The binder covered a mostly helical surface of an AAA domain-containing protein from Gammaproteobacteria, where acidic side chains lay beside hydrophobic ones and were bordered by loops. It was a minibinder of 65 residues, folded into three helices.

Target sequence: MDARDIANDYDALWRVMRDAKEGLVRIQVVPNPMRYILENFFAFTGNAQRFEDILQQLSAEDGTFRPLERFLNRGAHWDETNIAHIGWGQFNITYYLSKLEAVFQAVGHPEHYRLKMGLPEAQ

Starting binder sequence: NPALEDYYYLLGGEGSPRARRRFNRRSMRKLRYLRDNPDASGAERRRVYRRIFALLEAAVEALAQ

All structures and effects on binding described here were computed rather than measured.

At the start, the binder's first helix lay against target Ile6, Leu13, Tyr36, Glu39 and Trp78. Its second helix followed the target from Asn8 to Val16, and its third covered the region from Val16 to Val29 and reached Trp78 and Ile83. Each variant was made from the best design so far, called the parent sequence, and its edits were carried forward only if predicted binding improved.

One would expect the I52Y variant, compared with the parent sequence, to bind the target far more weakly. Ile52, in the binder's third helix, had rested on target Val29, and with tyrosine there no reliable bound arrangement emerged. A compact aliphatic side chain suits a valine neighbour, and the larger ring probably did not fit.

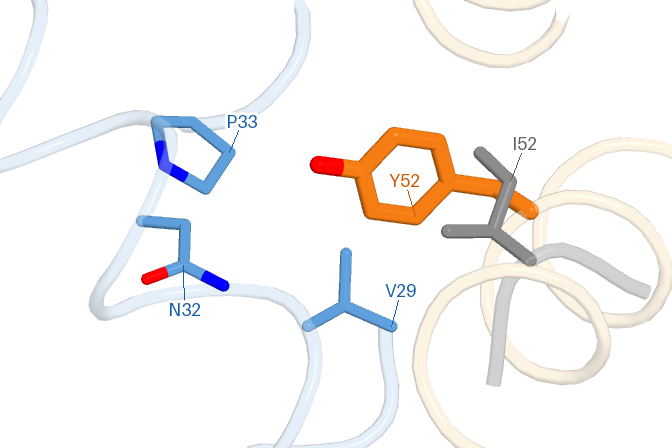
The I52Y edit near target Val29, Asn32 and Pro33, with the old side chain in gray, the new one in orange and target residues in blue. These views use one predicted model apiece and draw its polar contacts as dashes; the text goes by what most predictions agree on, which may be fewer bonds.

The V60T variant's predicted affinity for the target was roughly maintained. Val60, late in the binder's third helix, had touched target Ile83, whereas threonine met target Trp78, and binder Leu56 also lost contact with Ile83. Threonine has nearly the shape of valine, which may explain the tolerance. The edit was not kept.

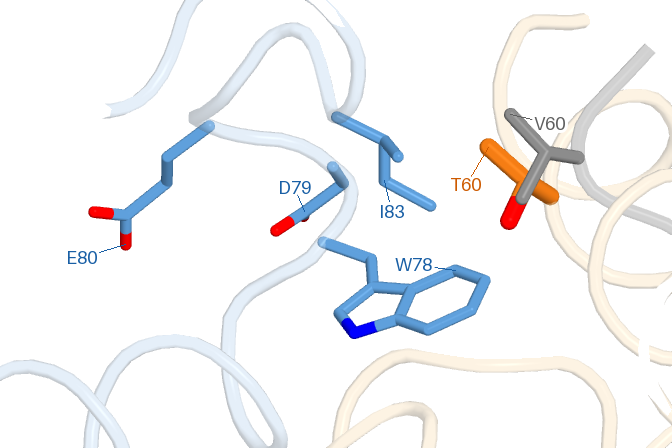
The V60T edit with target Trp78, Asp79, Glu80 and Ile83.

Variant L4Y was annotated as affinity-preserving in the prediction. Leu4, in the binder's first helix, had leaned on target Ile6, while the tyrosine found no lasting partner. The binder shifted and its Leu63 reached target Trp78, perhaps offsetting the loss. The parent sequence stayed unchanged.

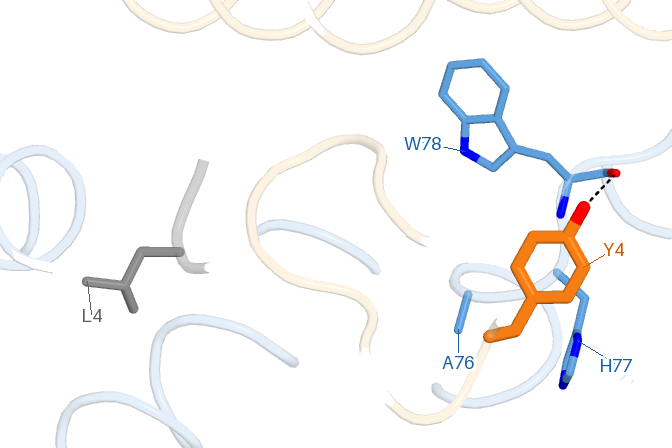
The L4Y edit near target Ala76, His77 and Trp78, with the old binder laid onto the new pose.

The L10A/L34M variant was expected to bind more weakly than the parent sequence. Binder Leu10, in the first helix, had lain against target Trp78, while Leu34, in the second, only grazed target Arg15. The variant could not be placed with confidence. Alanine may have been too short to cover the tryptophan, although neither edit was tested alone.

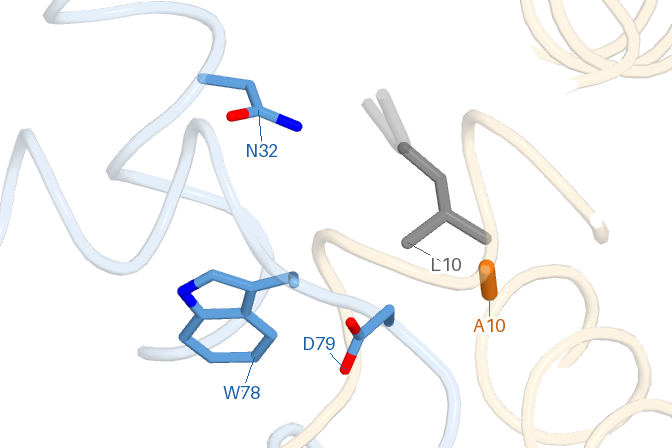
The L10A edit near target Asn32, Trp78 and Asp79, with the variant laid onto the earlier design's pose.

The Y7A/R35I variant's computed affinity decreased sharply. Tyr7 of the binder's first helix had contacted target Tyr36 and Glu39. Arg35 of its second helix had lain along target Asn8 and Ala12 and hydrogen-bonded to the Asn8 backbone. No dependable complex was obtained, and the loss of either the aromatic surface or the hydrogen-bond donor could have been responsible.

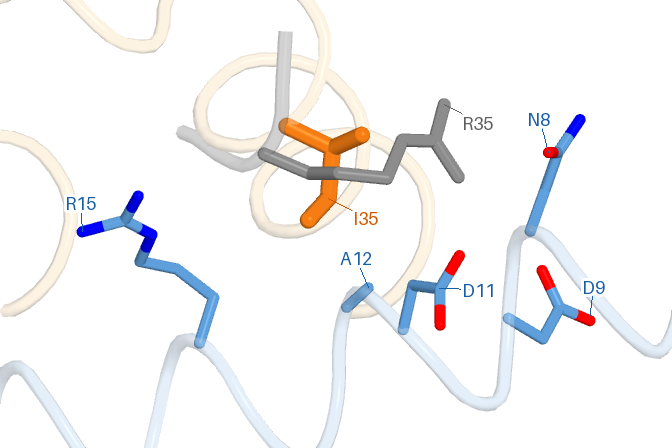
The R35I edit with target Asn8, Asp9, Asp11, Ala12 and Arg15.

Variant R32Y was predicted to be strongly affinity-lowering. Arg32, in the binder's second helix, had formed a salt bridge with target Asp9, and its replacement left the binding mode uncertain. A neutral ring cannot supply a countercharge to aspartate, so this single edit suggested that the charge pair helped to hold the helix in place.

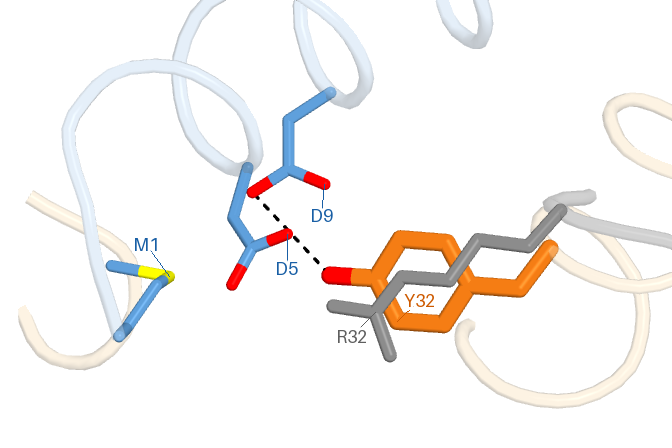
The R32Y edit with target Met1, Asp5 and Asp9.

One would expect the L4F/R32K/L34I variant to bind less tightly than the parent sequence. The edited binder positions had provided packing against target Ile6, the salt bridge to Asp9 and a glancing contact with Arg15, and the variant had no well-defined placement. Lysine keeps the positive charge but lacks arginine's reach and forked hydrogen bonding. That difference may have mattered, but so may the other edits.

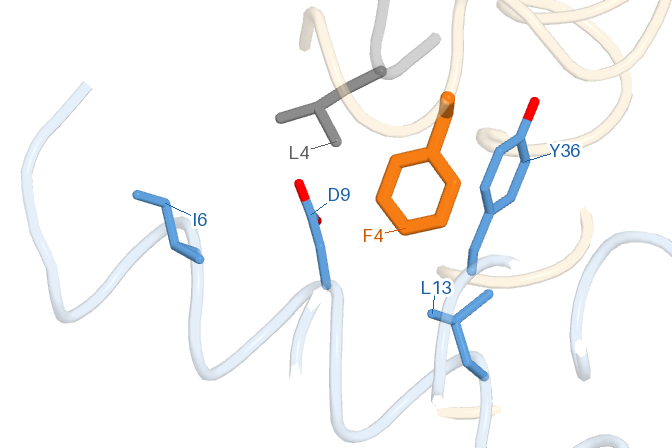
The L4F edit with target Ile6, Asp9, Leu13 and Tyr36.

The L11Y/L31F/Y49F variant's modelled affinity fell steeply. Binder Leu11 had brushed target Ala76 and Trp78, and binder Leu31 had sat on target Val16. Tyr49, in the binder's third helix, had nestled among target Val16, Asp19 and Val25 and hydrogen-bonded to Asp19. No trustworthy pose remained. Removal of the Tyr49 hydroxyl and crowding by the larger side chains were both plausible causes.

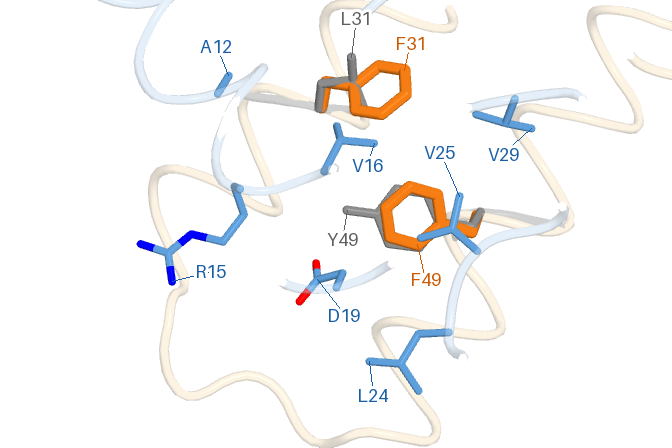
The Y49F and L31F edits near target Val16, Asp19, Leu24 and Val25, with the variant laid onto the earlier design's pose.

Variant R32E/R46V was computed to be severely affinity-lowering. Binder Arg32 had paired with target Asp9, and Arg46, in the third helix, had lain across target Leu24. The variant found no convincing position on the target. Glutamate would be expected to repel Asp9, in keeping with the other losses at position 32, although shortening residue 46 could also have contributed.

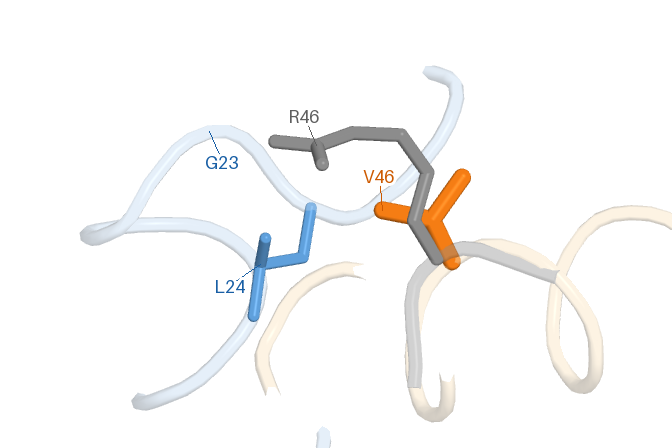
The R46V edit near target Gly23 and Leu24, with the variant superimposed on the earlier design's pose.

The M28D variant was expected to bind far more weakly than the parent sequence. Met28, a turn away from Arg32 in the binder's second helix, had packed against target Asp9, and with aspartate the complex became uncertain. The edit probably set one carboxylate against another while also removing a flexible nonpolar contact.

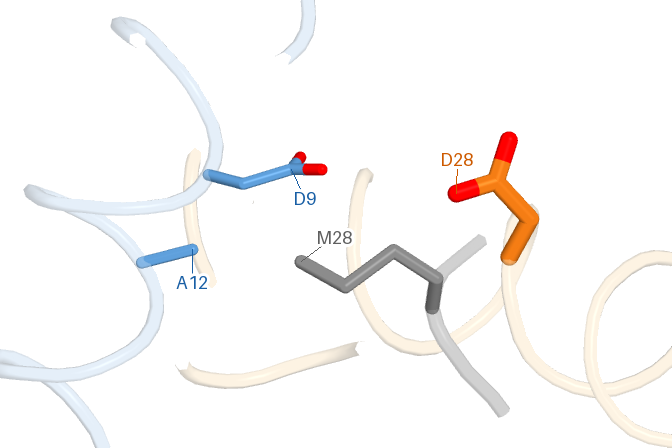
The M28D edit near target Asp9 and Ala12, with the variant laid onto the earlier design's pose.

The R35Y/Y49N variant's predicted affinity decreased greatly. Binder Arg35 and Tyr49 had each combined packing with a hydrogen bond, to the target's Asn8 backbone and Asp19 respectively. No new contacts could be assigned reliably. Tyrosine is a poor mimic of arginine, and asparagine is much shorter than tyrosine, so either edit might have caused the loss.

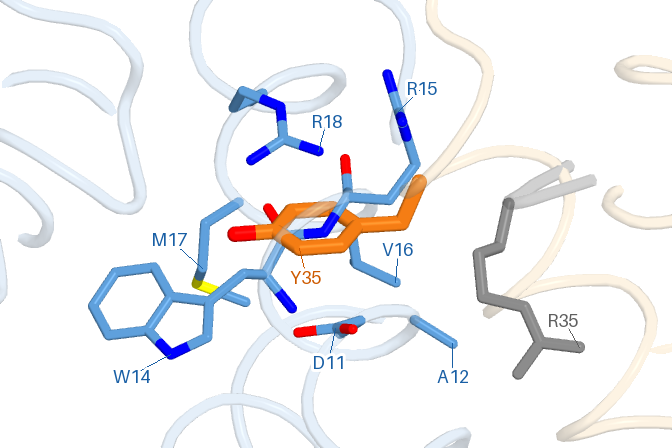
The R35Y edit near target Asp11, Ala12, Arg15 and Val16, with the variant superimposed on the earlier design's pose.

Variant E14R was annotated as affinity-enhancing in the prediction. Glu14, in the loop after the binder's first helix, had made no steady contact, whereas arginine came just within reach of target Asp79. So light a touch hardly explained the gain, though the charge reversal may have suited the acidic neighbourhood. This variant became the parent sequence.

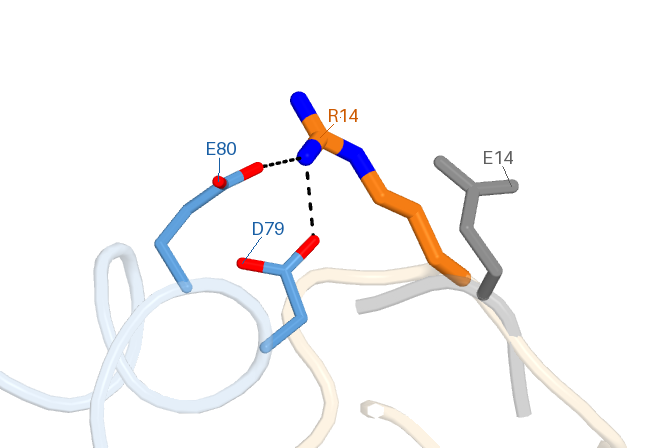
The E14R edit near target Asp79 and Glu80, with the old binder laid onto the new pose.

One would expect the Y8E/R14N variant to bind more weakly than the new parent sequence. In that parent, Tyr8 of the binder's first helix rested on target Arg35, a contact that glutamate did not keep. Binder Asn14 skimmed target Trp78 and Asp79. As the binder moved, its Phe23 met target Trp78 and its Leu10 left target Asn32. The cost could have come from losing the ring, the positive charge or both.

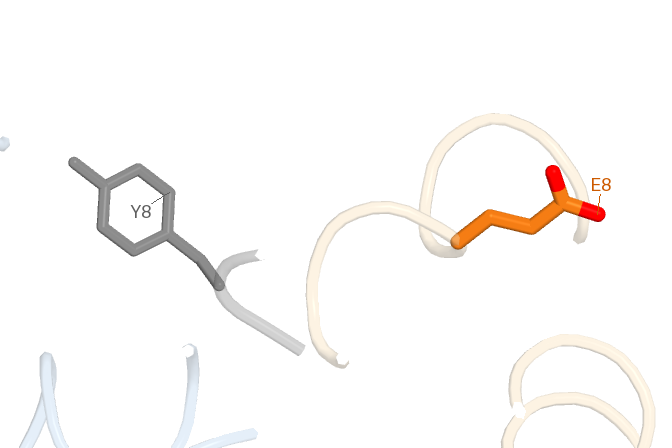
The Y8E edit, with the old binder laid onto the new pose.

The E5H/L56E variant's computed affinity dropped sharply. Binder Glu5, in the first helix, had made only marginal contact with target Tyr36 and Glu39, whereas Leu56, in the third, had fitted against target Gln28 and Ile83. The variant could not be positioned reliably. Placing a charge at a packed position seemed the likelier cause, but the edits were not separated.

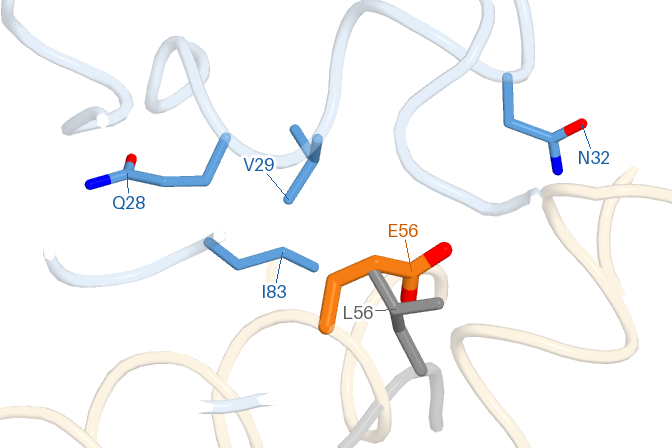
The L56E edit with target Gln28, Val29, Asn32 and Ile83.

Variant Y8A was predicted to be affinity-lowering. The packing of binder Tyr8 against target Arg35 disappeared, and alanine made no stable contact in its place. In this pose and with these neighbours, the ring apparently supplied useful surface that a methyl group could not.

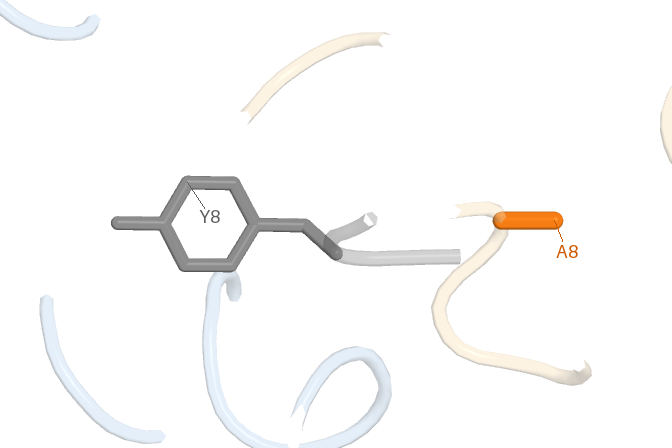
The Y8A edit, with the old binder superimposed on the new pose.

The A3T/G15R variant was expected to bind more tightly than the parent sequence. Neither binder loop position held a steady target contact before or after editing. Instead the pose changed: binder Leu4 gained target Gln28 and Trp88, binder Tyr7 gained Gln28, and binder Leu10 left target Asn32. The benefit was presumably indirect and could not be assigned to either edit. Both joined E14R in the parent sequence.

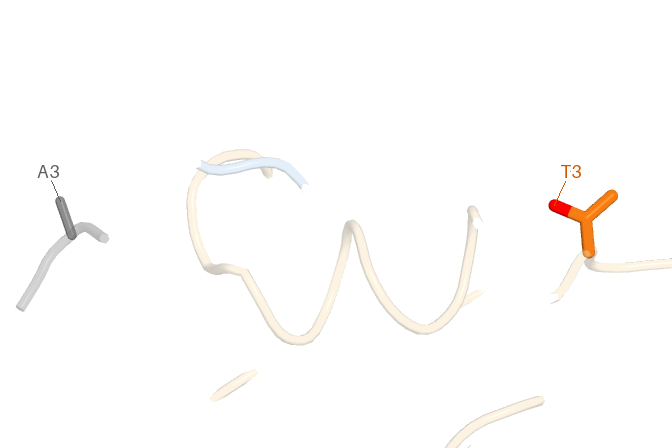
The A3T edit, with the old binder laid onto the new pose.

The N1P/Y8A/S16A variant's modelled affinity decreased greatly. Binder Tyr8 had by now settled among target Pro31, Phe71, Arg74 and Trp88, while alanine merely brushed Arg74 and Trp78. Binder Arg46 also lost its hydrogen bond to the backbone of target Gly23. Vacating the ring's site without compensation was a plausible cause. Binder loop positions 1 and 16 had no lasting contacts in either design, but could have acted indirectly.

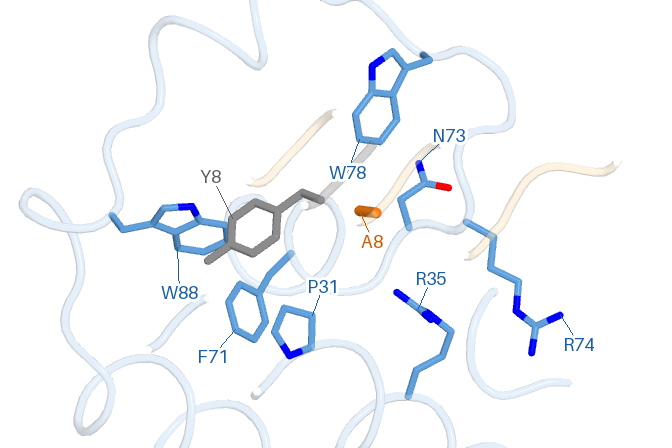
The Y8A edit with target Pro31, Phe71, Arg74, Trp78 and Trp88.

Variant Y8A/Y9N/L10F was computed to be affinity-enhancing. In the binder's first helix, Ala8 retained only the contact with target Trp88, Asn9 gave up the packing of Tyr9 against target Gly75 and Trp78, and position 10 still had no steady partner. Elsewhere, binder Glu5 gained a salt bridge with target Arg70, binder Leu11 met Trp88, and binder Gly12 formed a backbone-to-backbone hydrogen bond with Gly75. Removing both adjacent tyrosines may have let the helix seat more closely, which would explain why Y8A fared differently when Tyr9 remained. No edit could be credited alone, and all three were kept.

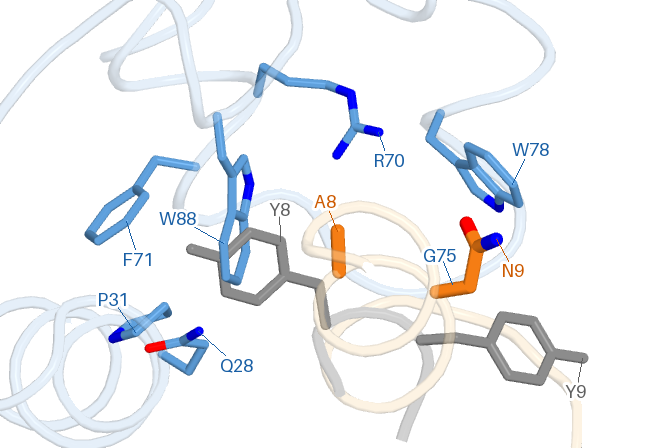
The Y8A and Y9N edits with target Pro31, Arg70, Phe71, Gly75, Trp78 and Trp88.

The best design overall was therefore A3T/Y8A/Y9N/L10F/E14R/G15R. It was predicted to bind far better than the starting design, and its interface was modelled with confidence.

Final binder sequence: NPTLEDYANFLGGRRSPRARRRFNRRSMRKLRYLRDNPDASGAERRRVYRRIFALLEAAVEALAQ

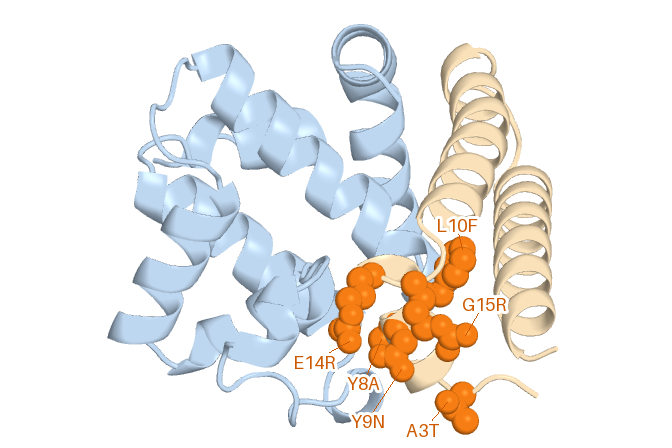
The whole final complex, with the target in pale blue, the binder in pale orange and the side chains that differ from the start as orange spheres.

Against this target, the predictions favored positive side chains facing the acidic helix. In the final complex, binder Arg32 and Arg35 paired with target Asp9, and binder Arg45, which was never edited, paired with target Asp19 and Glu22 despite lying near target Arg15. Binder Tyr49 offered both a ring for packing and a hydroxyl for Asp19, while binder Arg46 engaged target Gly23 and Leu24. Alongside these, the favored design kept nonpolar side chains: binder Met28 against target Asp9 and Leu13, Leu31 against Val16, Ile52 and Phe53 against Val29, and Leu56 against Gln28.

The clearest things to avoid, each supported by a single edit, were an acid at binder position 28, a neutral ring in place of Arg32 and a bulky ring at 52. Replacing binder Arg35, Tyr49 or Leu56 was also disfavored, though only tested in combination with other edits.

The room for predicted improvement lay in the binder's first helix and its flanking loops. Arginine was favored at position 14, as was Arg15 together with Thr3. In the preferred arrangement, binder Leu4 and Tyr7 lay on target Gln28, Glu5 faced target Arg70, Ala8 and Leu11 met target Trp88, and Gly12 bonded to the target's backbone. Alanine at position 8 was favored only in company with Asn9 and Phe10, so the predictions supported adopting those residues as a set.